Mutations in a minibinder modeled against a DUF971 domain

A loop tyrosine, flanked by an arginine and a patch of small or nonpolar side chains, marked the binding site on the target, a DUF971 domain-containing protein from Planctomycetota. All structures here were modeled, and every statement about binding is a prediction from scoring those models, not a measurement.

Target sequence: MVQPTELKLVDPSRLRIAWSDGEIREYSIHELRDRCPCATCRERRTAPPPPPTELPVLSPAETQPLRIVAMEPTGRYAYHIRFSDGHDTGIYTLDLLRELGSLPSEGAQ

Starting binder sequence: SSEEIIKDMKEFAKDDEKGKKFVEKLEELAKTPISDEELDDRVLKLLIKLQQEMHDTEAVKYFFDEASKFVDAVIEERKNS

Predicted complex (target, then binder):
Amino acid sequence: MVQPTELKLVDPSRLRIAWSDGEIREYSIHELRDRCPCATCRERRTAPPPPPTELPVLSPAETQPLRIVAMEPTGRYAYHIRFSDGHDTGIYTLDLLRELGSLPSEGAQ
Amino acid sequence: SSEEIIKDMKEFAKDDEKGKKFVEKLEELAKTPISDEELDDRVLKLLIKLQQEMHDTEAVKYFFDEASKFVDAVIEERKNS
Repeated sequence: MVQPTELKLVDPSRLRIAWSDGEIREYSIHELRDRCPCATCRERRTAPPPPPTELPVLSPAETQPLRIVAMEPTGRYAYHIRFSDGHDTGIYTLDLLRELGSLPSEGAQ
Repeated sequence: SSEEIIKDMKEFAKDDEKGKKFVEKLEELAKTPISDEELDDRVLKLLIKLQQEMHDTEAVKYFFDEASKFVDAVIEERKNS
């Protein structure tokens, strides 16, 4: 099984994971939060959007930069990630982390 | 041992049908003639499905931890059989 060899917050809004097969992926903290795999977040992603006449009002907290406050291994298959908005229900499998994120920028290109 | 880990998980899941089904499938996988790598892959898929259906985060964390120990024990026992 491919496993993380290094985890690093390259800045407060980006996580980098180096993997045992040599792959490096970077993740925005917002992407990780939007893709939280917990049952509640999954249900919200599959729910219909509200009607146009029920416009959501964004609180100041919802517009703040989101940060990871803790990221700990949970067995051999996952990491538990806690976010600065208080959300702490997500167990992110290594499989999910390999699906998310993007290759680091190549810089001079 | 793998037997003690599965017994403890069965007791933990005693009153939770989703947990009980997870543990039953895990036990069946350990008896199936598949490679260690395939065992890992199938256990991971069971854990993904469990989290999608179980809102109790502490229970989900418990099963991630204990299933990991169980797979480690099964793989080690296969080397000694």

The 81-residue binder faced the target mainly with its third and fourth helices. The third lay across target Tyr77 and reached toward Arg42, while the fourth ran from target Thr89 and Ile91 to Arg76. Each mutant was built on and compared with the current lead, initially the starting design.

The first mutant had arginine in place of Ser68, a fourth-helix residue that rested on target Gly75 and Arg76 and hydrogen-bonded to the Arg76 backbone. The mutation was predicted to diminish binding sharply. The arginine only grazed target Pro73, Thr74 and Gly75, the binder shifted, and its third helix lost contacts with Tyr77. A long, positive side chain probably could not fit so close to this arginine-bearing loop.

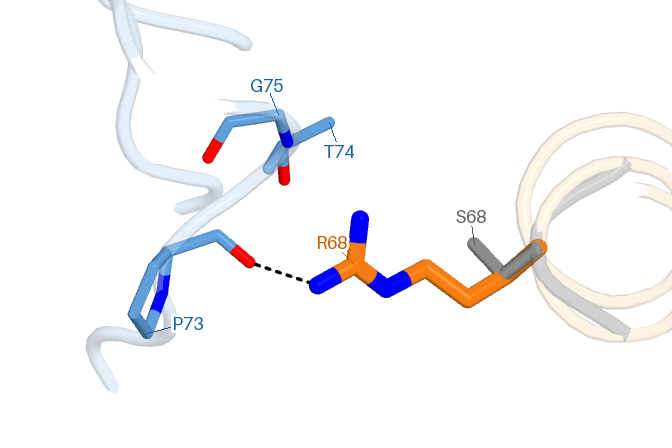
Arginine (orange) in place of Ser68 (gray, overlaid on the new pose), near target Pro73, Thr74 and Gly75 (blue). Each close-up shows one of several predicted models, with close polar atoms joined by dashes; a bond that most other predictions lack is treated as absent in the text.

One turn earlier, threonine was tried in place of Phe64, whose ring covered target Thr74, Tyr77, Ala78, Ile91 and Thr93. This was computed to be unfavorable. Threonine reached only Thr74, apparently leaving the patch underfilled.

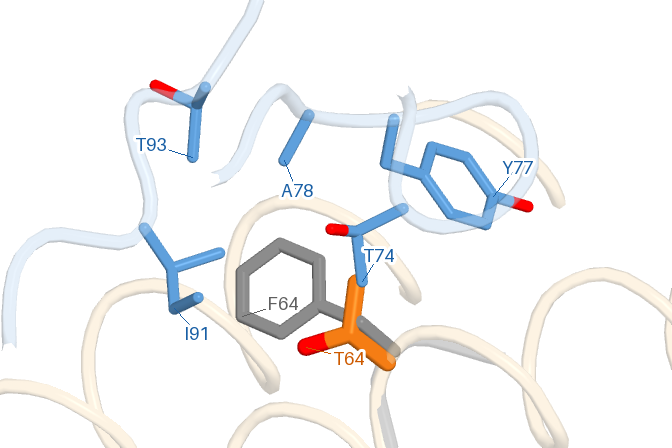
Threonine in place of Phe64, with target Thr74, Tyr77, Ala78, Ile91 and Thr93.

Leucine in place of Phe64, over the same patch, left predicted binding about unchanged, and the lead was retained. Leucine still packed against target Thr74, Ala78 and Ile91, suggesting that nonpolar bulk mattered more than aromaticity.

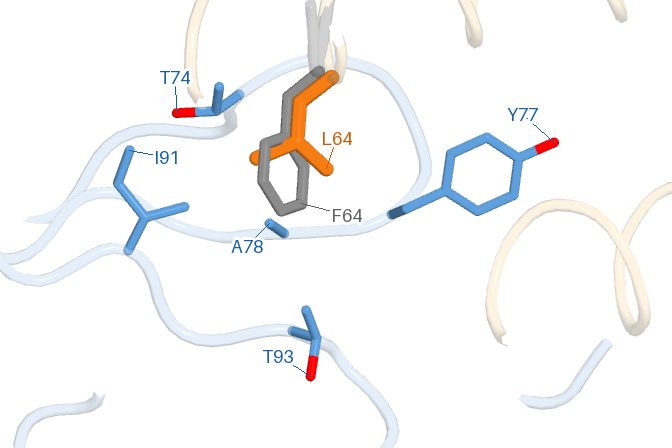
Leucine in place of Phe64, with target Thr74, Ala78 and Ile91.

The next mutant had proline in place of Phe64. It was inferior by the score. Proline touched only target Thr74 and, lacking a backbone NH, may also have strained the helix.

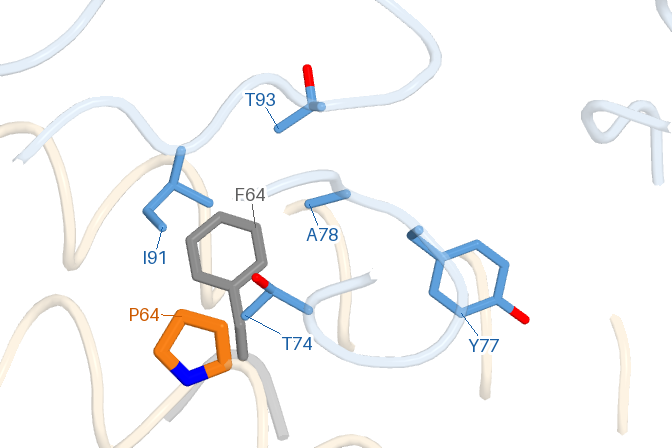
Proline in place of Phe64, with target Thr74, Tyr77 and Ile91.

On the third helix, glutamate was put in place of both Asp40 and Leu44. The aspartate formed a salt bridge with target Arg76 and a hydrogen bond with Tyr77, and the leucine packed on Tyr77 and Thr93. The pair was expected to hurt. Binder Glu40 kept the salt bridge but lost Tyr77, while Glu44 gained a hydrogen bond to the backbone of target Asp95 but sat near its negative charge. Either change could have been responsible.

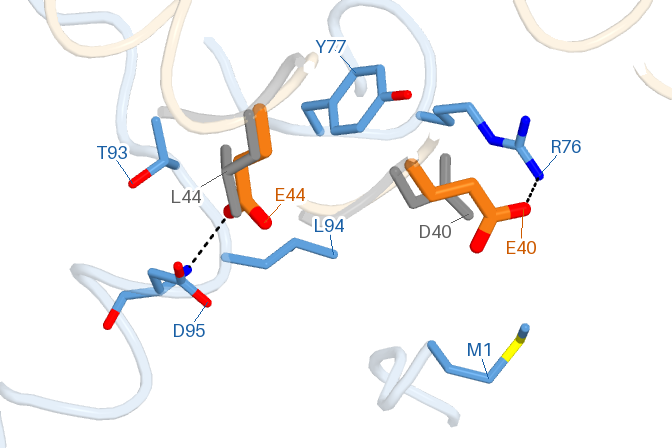
Glutamate in place of Asp40 and Leu44, with target Arg76, Tyr77, Thr93 and Asp95.

Another mutant combined leucine in place of Ile48, which touched target Thr93, with asparagine in place of Lys61, which lay along target Thr74, His80 and Ile91. It was expected to be a weaker binder. Leucine kept its contact, but the shorter asparagine reached only Ile91, a possible though unisolated cause.

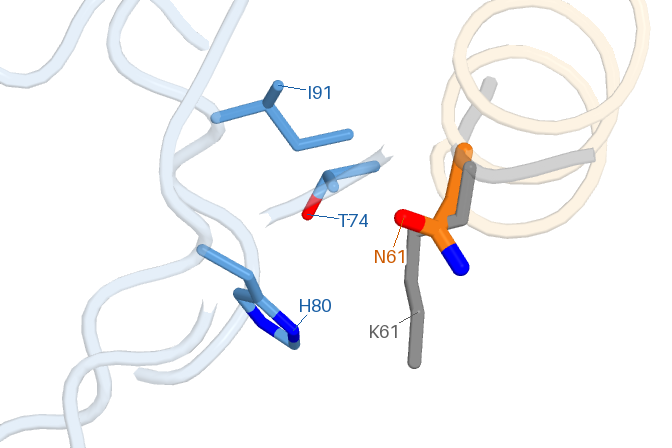
Asparagine in place of Lys61, with target Thr74, His80 and Ile91.

Asparagine in place of Leu44 was then paired with alanine in place of Phe64, changing two residues that packed on target Tyr77 and Thr93. The combination was computed to be highly unfavorable. Asparagine stayed on Tyr77 and hydrogen-bonded to target Asp95, but alanine scarcely reached the surface. The polar bond evidently could not replace the lost nonpolar packing.

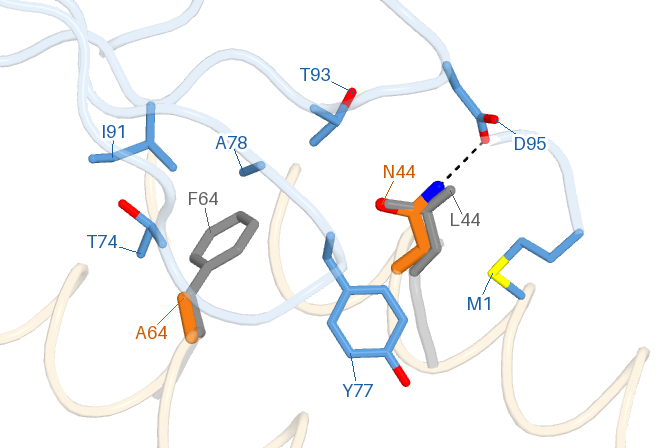
Alanine in place of Phe64 and asparagine in place of Leu44, with target Tyr77, Ile91, Thr93 and Asp95.

Glutamate in place of Phe64 came with alanine in place of Asp72, a fourth-helix residue salt-bridged to target Arg76. Predicted binding fell steeply, and the model could not place the binder reliably. New contacts were therefore unknown, although a charge on the nonpolar patch and a missing salt bridge were both plausible costs.

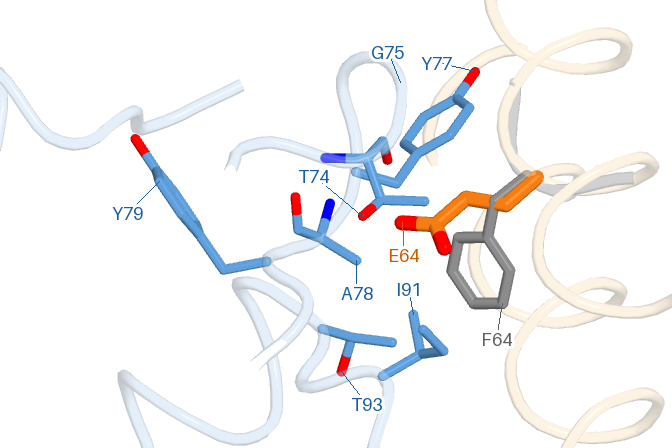
Glutamate in place of Phe64, overlaid on the earlier pose, with target Tyr77, Ala78, Ile91 and Thr93.

Near the start of the fourth helix, phenylalanine was tried in place of Thr57, which touched only target Thr89. The mutation was predicted to boost binding, and this mutant became the current lead. The ring spread over target His80, Thr89 and Ile91, while binder Lys61 withdrew from the surface. A broad aromatic face probably covered this area better than the lysine chain had.

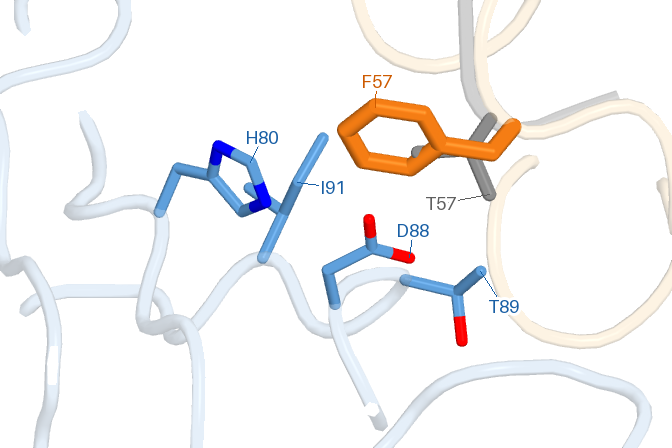
Phenylalanine in place of Thr57, with target His80, Thr89 and Ile91.

Methionine in place of that new Phe57 was combined with isoleucine in place of Leu47, a third-helix residue resting on target Tyr77. This mutant was far inferior by the score. Methionine kept target His80 and Thr89 but missed Ile91, and isoleucine made no stable contact, so thinner packing at either position may have contributed.

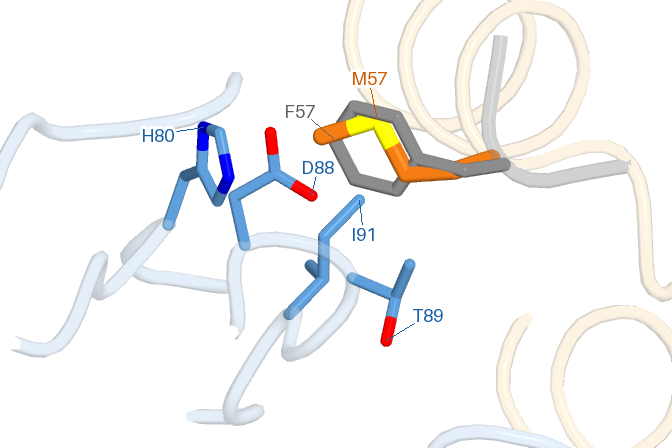
Methionine in place of Phe57, with target His80, Thr89 and Ile91.

The following mutant had glutamate in place of Asp65, which hydrogen-bonded to the backbone of target Gly75, and lysine in place of Ile75, which grazed target Arg76. It was expected to be a stronger binder and became the current lead. Glutamate packed on target Thr74, while lysine sat near the like charge of Arg76. Elsewhere, binder Leu44 reached target Met1, and the backbones of binder Gln51 and Gln52 bonded to target Arg42, though Gln51 lost other contacts. The mutated residues' own contacts did not readily explain the gain.

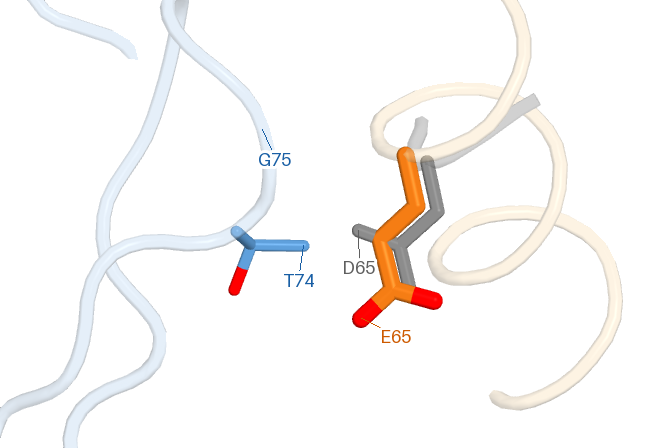
Glutamate in place of Asp65, with target Thr74 and Gly75.

Threonine in place of Val60, which packed on target Ile91, was tested with glutamate in place of Ala73, which had no stable target contact. Together they were computed to be favorable, and both were carried into the current lead. Threonine kept Ile91 and glutamate stayed clear of the target. The backbone of binder Met54 gained a hydrogen bond to target Arg42, and binder Phe64 lost Tyr77, but the cause of the improvement was unclear.

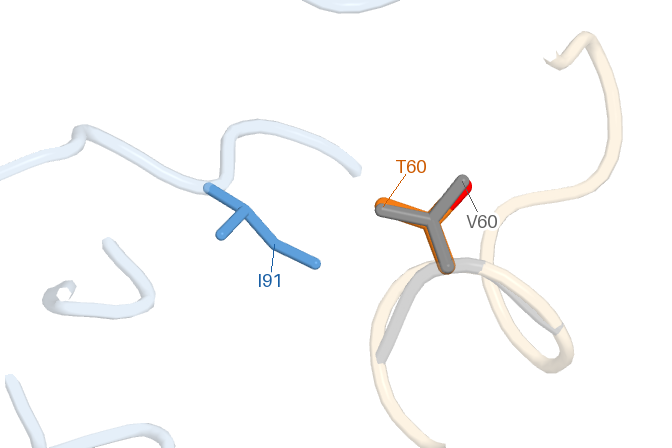
Threonine in place of Val60, with target Ile91.

Asparagine was next put in place of Gln51, a third-helix residue that packed on target Pro37 and hydrogen-bonded to Arg42 and the Ile91 backbone. The mutant was about level by the score and was not adopted. It lost Pro37 but kept the hydrogen bonds, which suggested that the shorter amide could do much the same job.

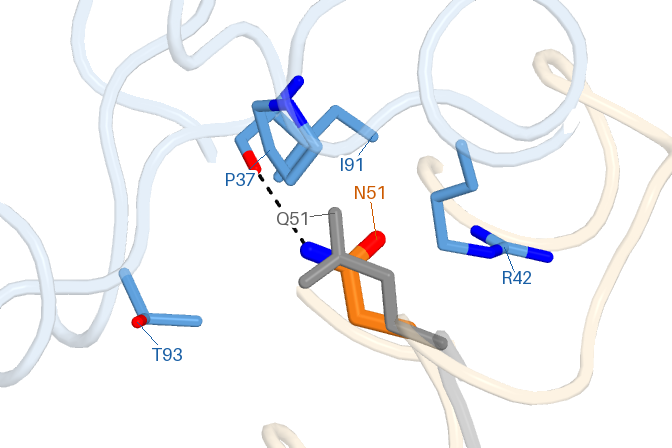
Asparagine in place of Gln51, with target Pro37, Arg42 and Ile91.

Arginine in place of Gln52, whose backbone bonded to target Arg42, was paired with threonine in place of Phe57, the ring over target His80, Thr89 and Ile91. These mutations were expected to hurt. The arginine hardly contacted Arg42, and threonine again reached only Thr89. Undoing the earlier aromatic gain probably explained at least part of the decline.

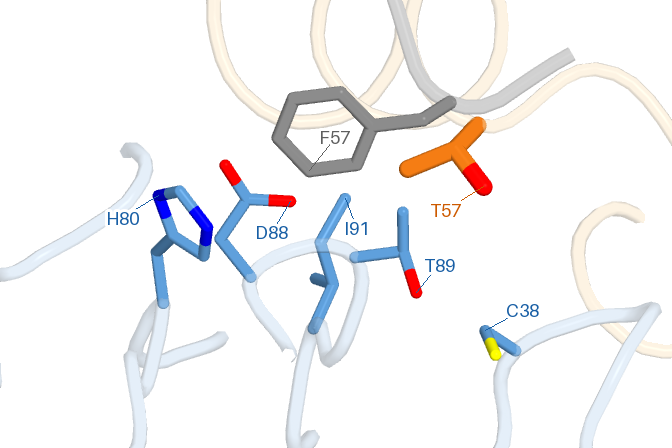
Threonine in place of Phe57, with target His80, Thr89 and Ile91.

Another mutant carried alanine in place of Val43, which packed on target Tyr77, and leucine in place of Lys61, by then only brushing target Thr74 and Ile91. Binding was predicted to diminish. Alanine still touched Tyr77 and leucine packed on Thr74 and Ile91, so the contacts offered no clear explanation.

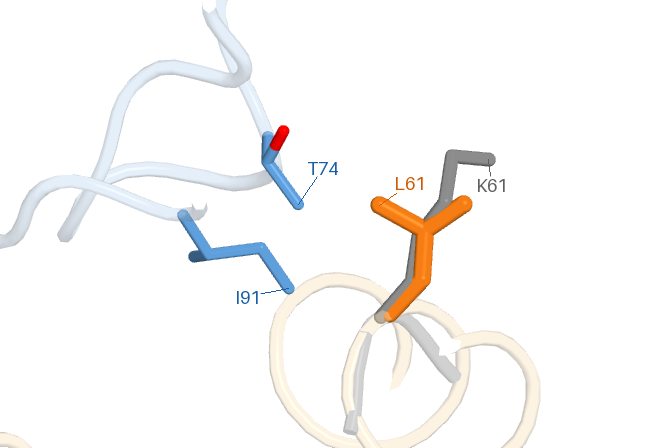
Leucine in place of Lys61, with target Thr74 and Ile91.

Glutamate in place of Asp40, which engaged target Met1, Arg76 and Tyr77, was combined with methionine in place of Phe57, over target His80, Thr89 and Ile91. The mutant was expected to be a much weaker binder. Glutamate held only Arg76, methionine lost His80, and the binder's backbone bonds to target Arg42 disappeared. Both mutations had appeared in unfavorable pairs before, but neither was tested alone.

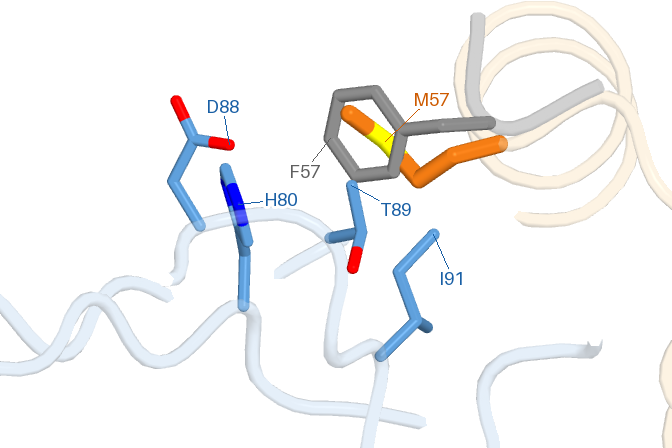
Methionine in place of Phe57, with target His80, Thr89 and Ile91.

Alanine was then tested by itself in place of Phe64, which in the current lead packed on target Ala78, Ile91 and Thr93. This was computed to be strongly unfavorable. The methyl group only skimmed target Thr74, Gly75 and Tyr77, supporting the inference that this position needed nonpolar bulk.

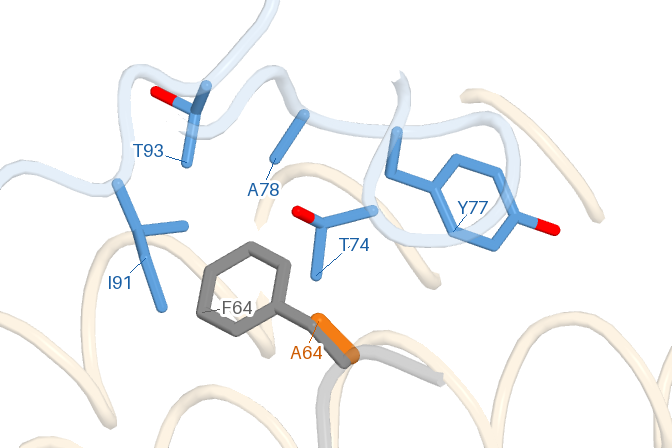
Alanine in place of Phe64, with target Thr74, Tyr77, Ala78, Ile91 and Thr93.

Tyrosine in place of Phe64 added a hydroxyl to the same ring. By the score, the mutant was inferior. It kept the phenylalanine's contacts and added target Tyr77, so coverage did not explain the result; the hydroxyl may have been costly to bury.

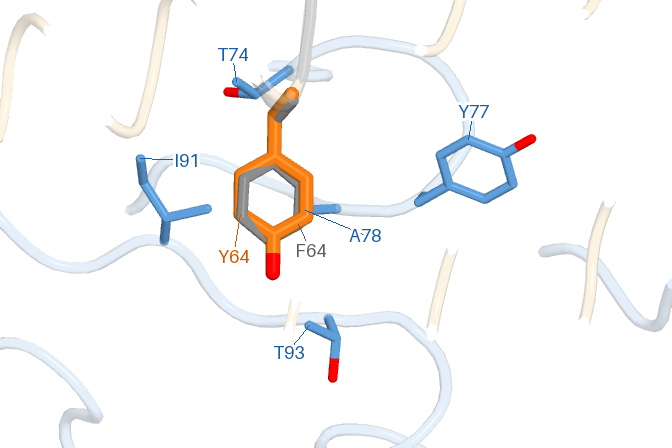
Tyrosine in place of Phe64, with target Tyr77, Ala78, Ile91 and Thr93.

Arginine was introduced in place of both Val43, on target Tyr77, and Gln51, beside target Pro37, Arg42 and Ile91. The pair was predicted to diminish binding greatly. Both arginines still touched the target, but position 51 lost its bond to Arg42 and binder Asp40 lost its salt bridge to Arg76. Long, positive side chains probably suited a site bordered by arginines poorly.

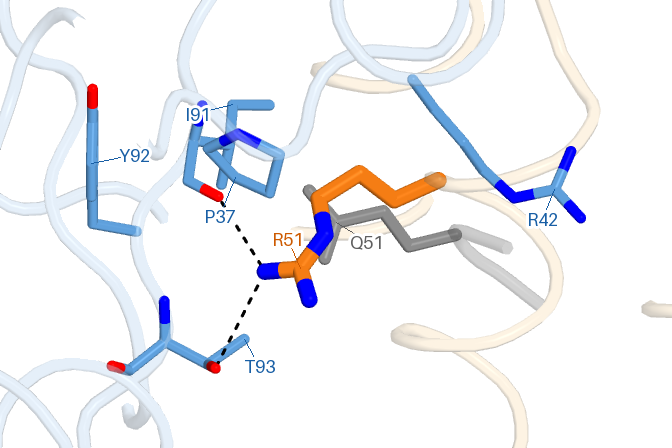
Arginine in place of Gln51, with target Pro37, Arg42 and Ile91.

The best design overall carried phenylalanine in place of Thr57, threonine in place of Val60, glutamate in place of Asp65, glutamate in place of Ala73 and lysine in place of Ile75. Its interface was modeled with confidence, and it was expected to be a much stronger binder than the starting design.

Final binder sequence: SSEEIIKDMKEFAKDDEKGKKFVEKLEELAKTPISDEELDDRVLKLLIKLQQEMHDFEATKYFFEEASKFVDEVKEERKNS

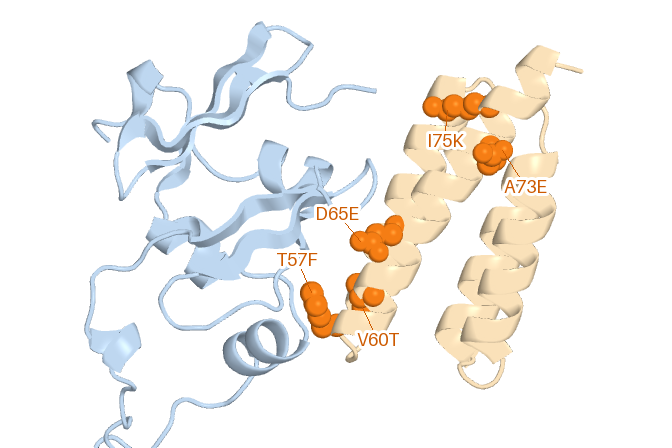
The final complex, with the target pale blue, the binder pale orange and side chains that differ from the start as orange spheres.

The predictions favored nonpolar cover around target Ile91. Binder position 64 needed phenylalanine or leucine, and position 57 did best with phenylalanine spanning target His80, Thr89 and Ile91. Less certainly, because they were changed only in pairs, they favored keeping binder Val43, Leu44 and Leu47 on target Tyr77, and Asp40 and Asp72 against target Arg76. Serine suited binder position 68 beside the target loop, and either amide served at position 51. The predictions argued against small, polar or proline residues at binder position 64, arginine at position 68, and, more tentatively, an acid near target Asp95 or arginines at binder positions 43 and 51.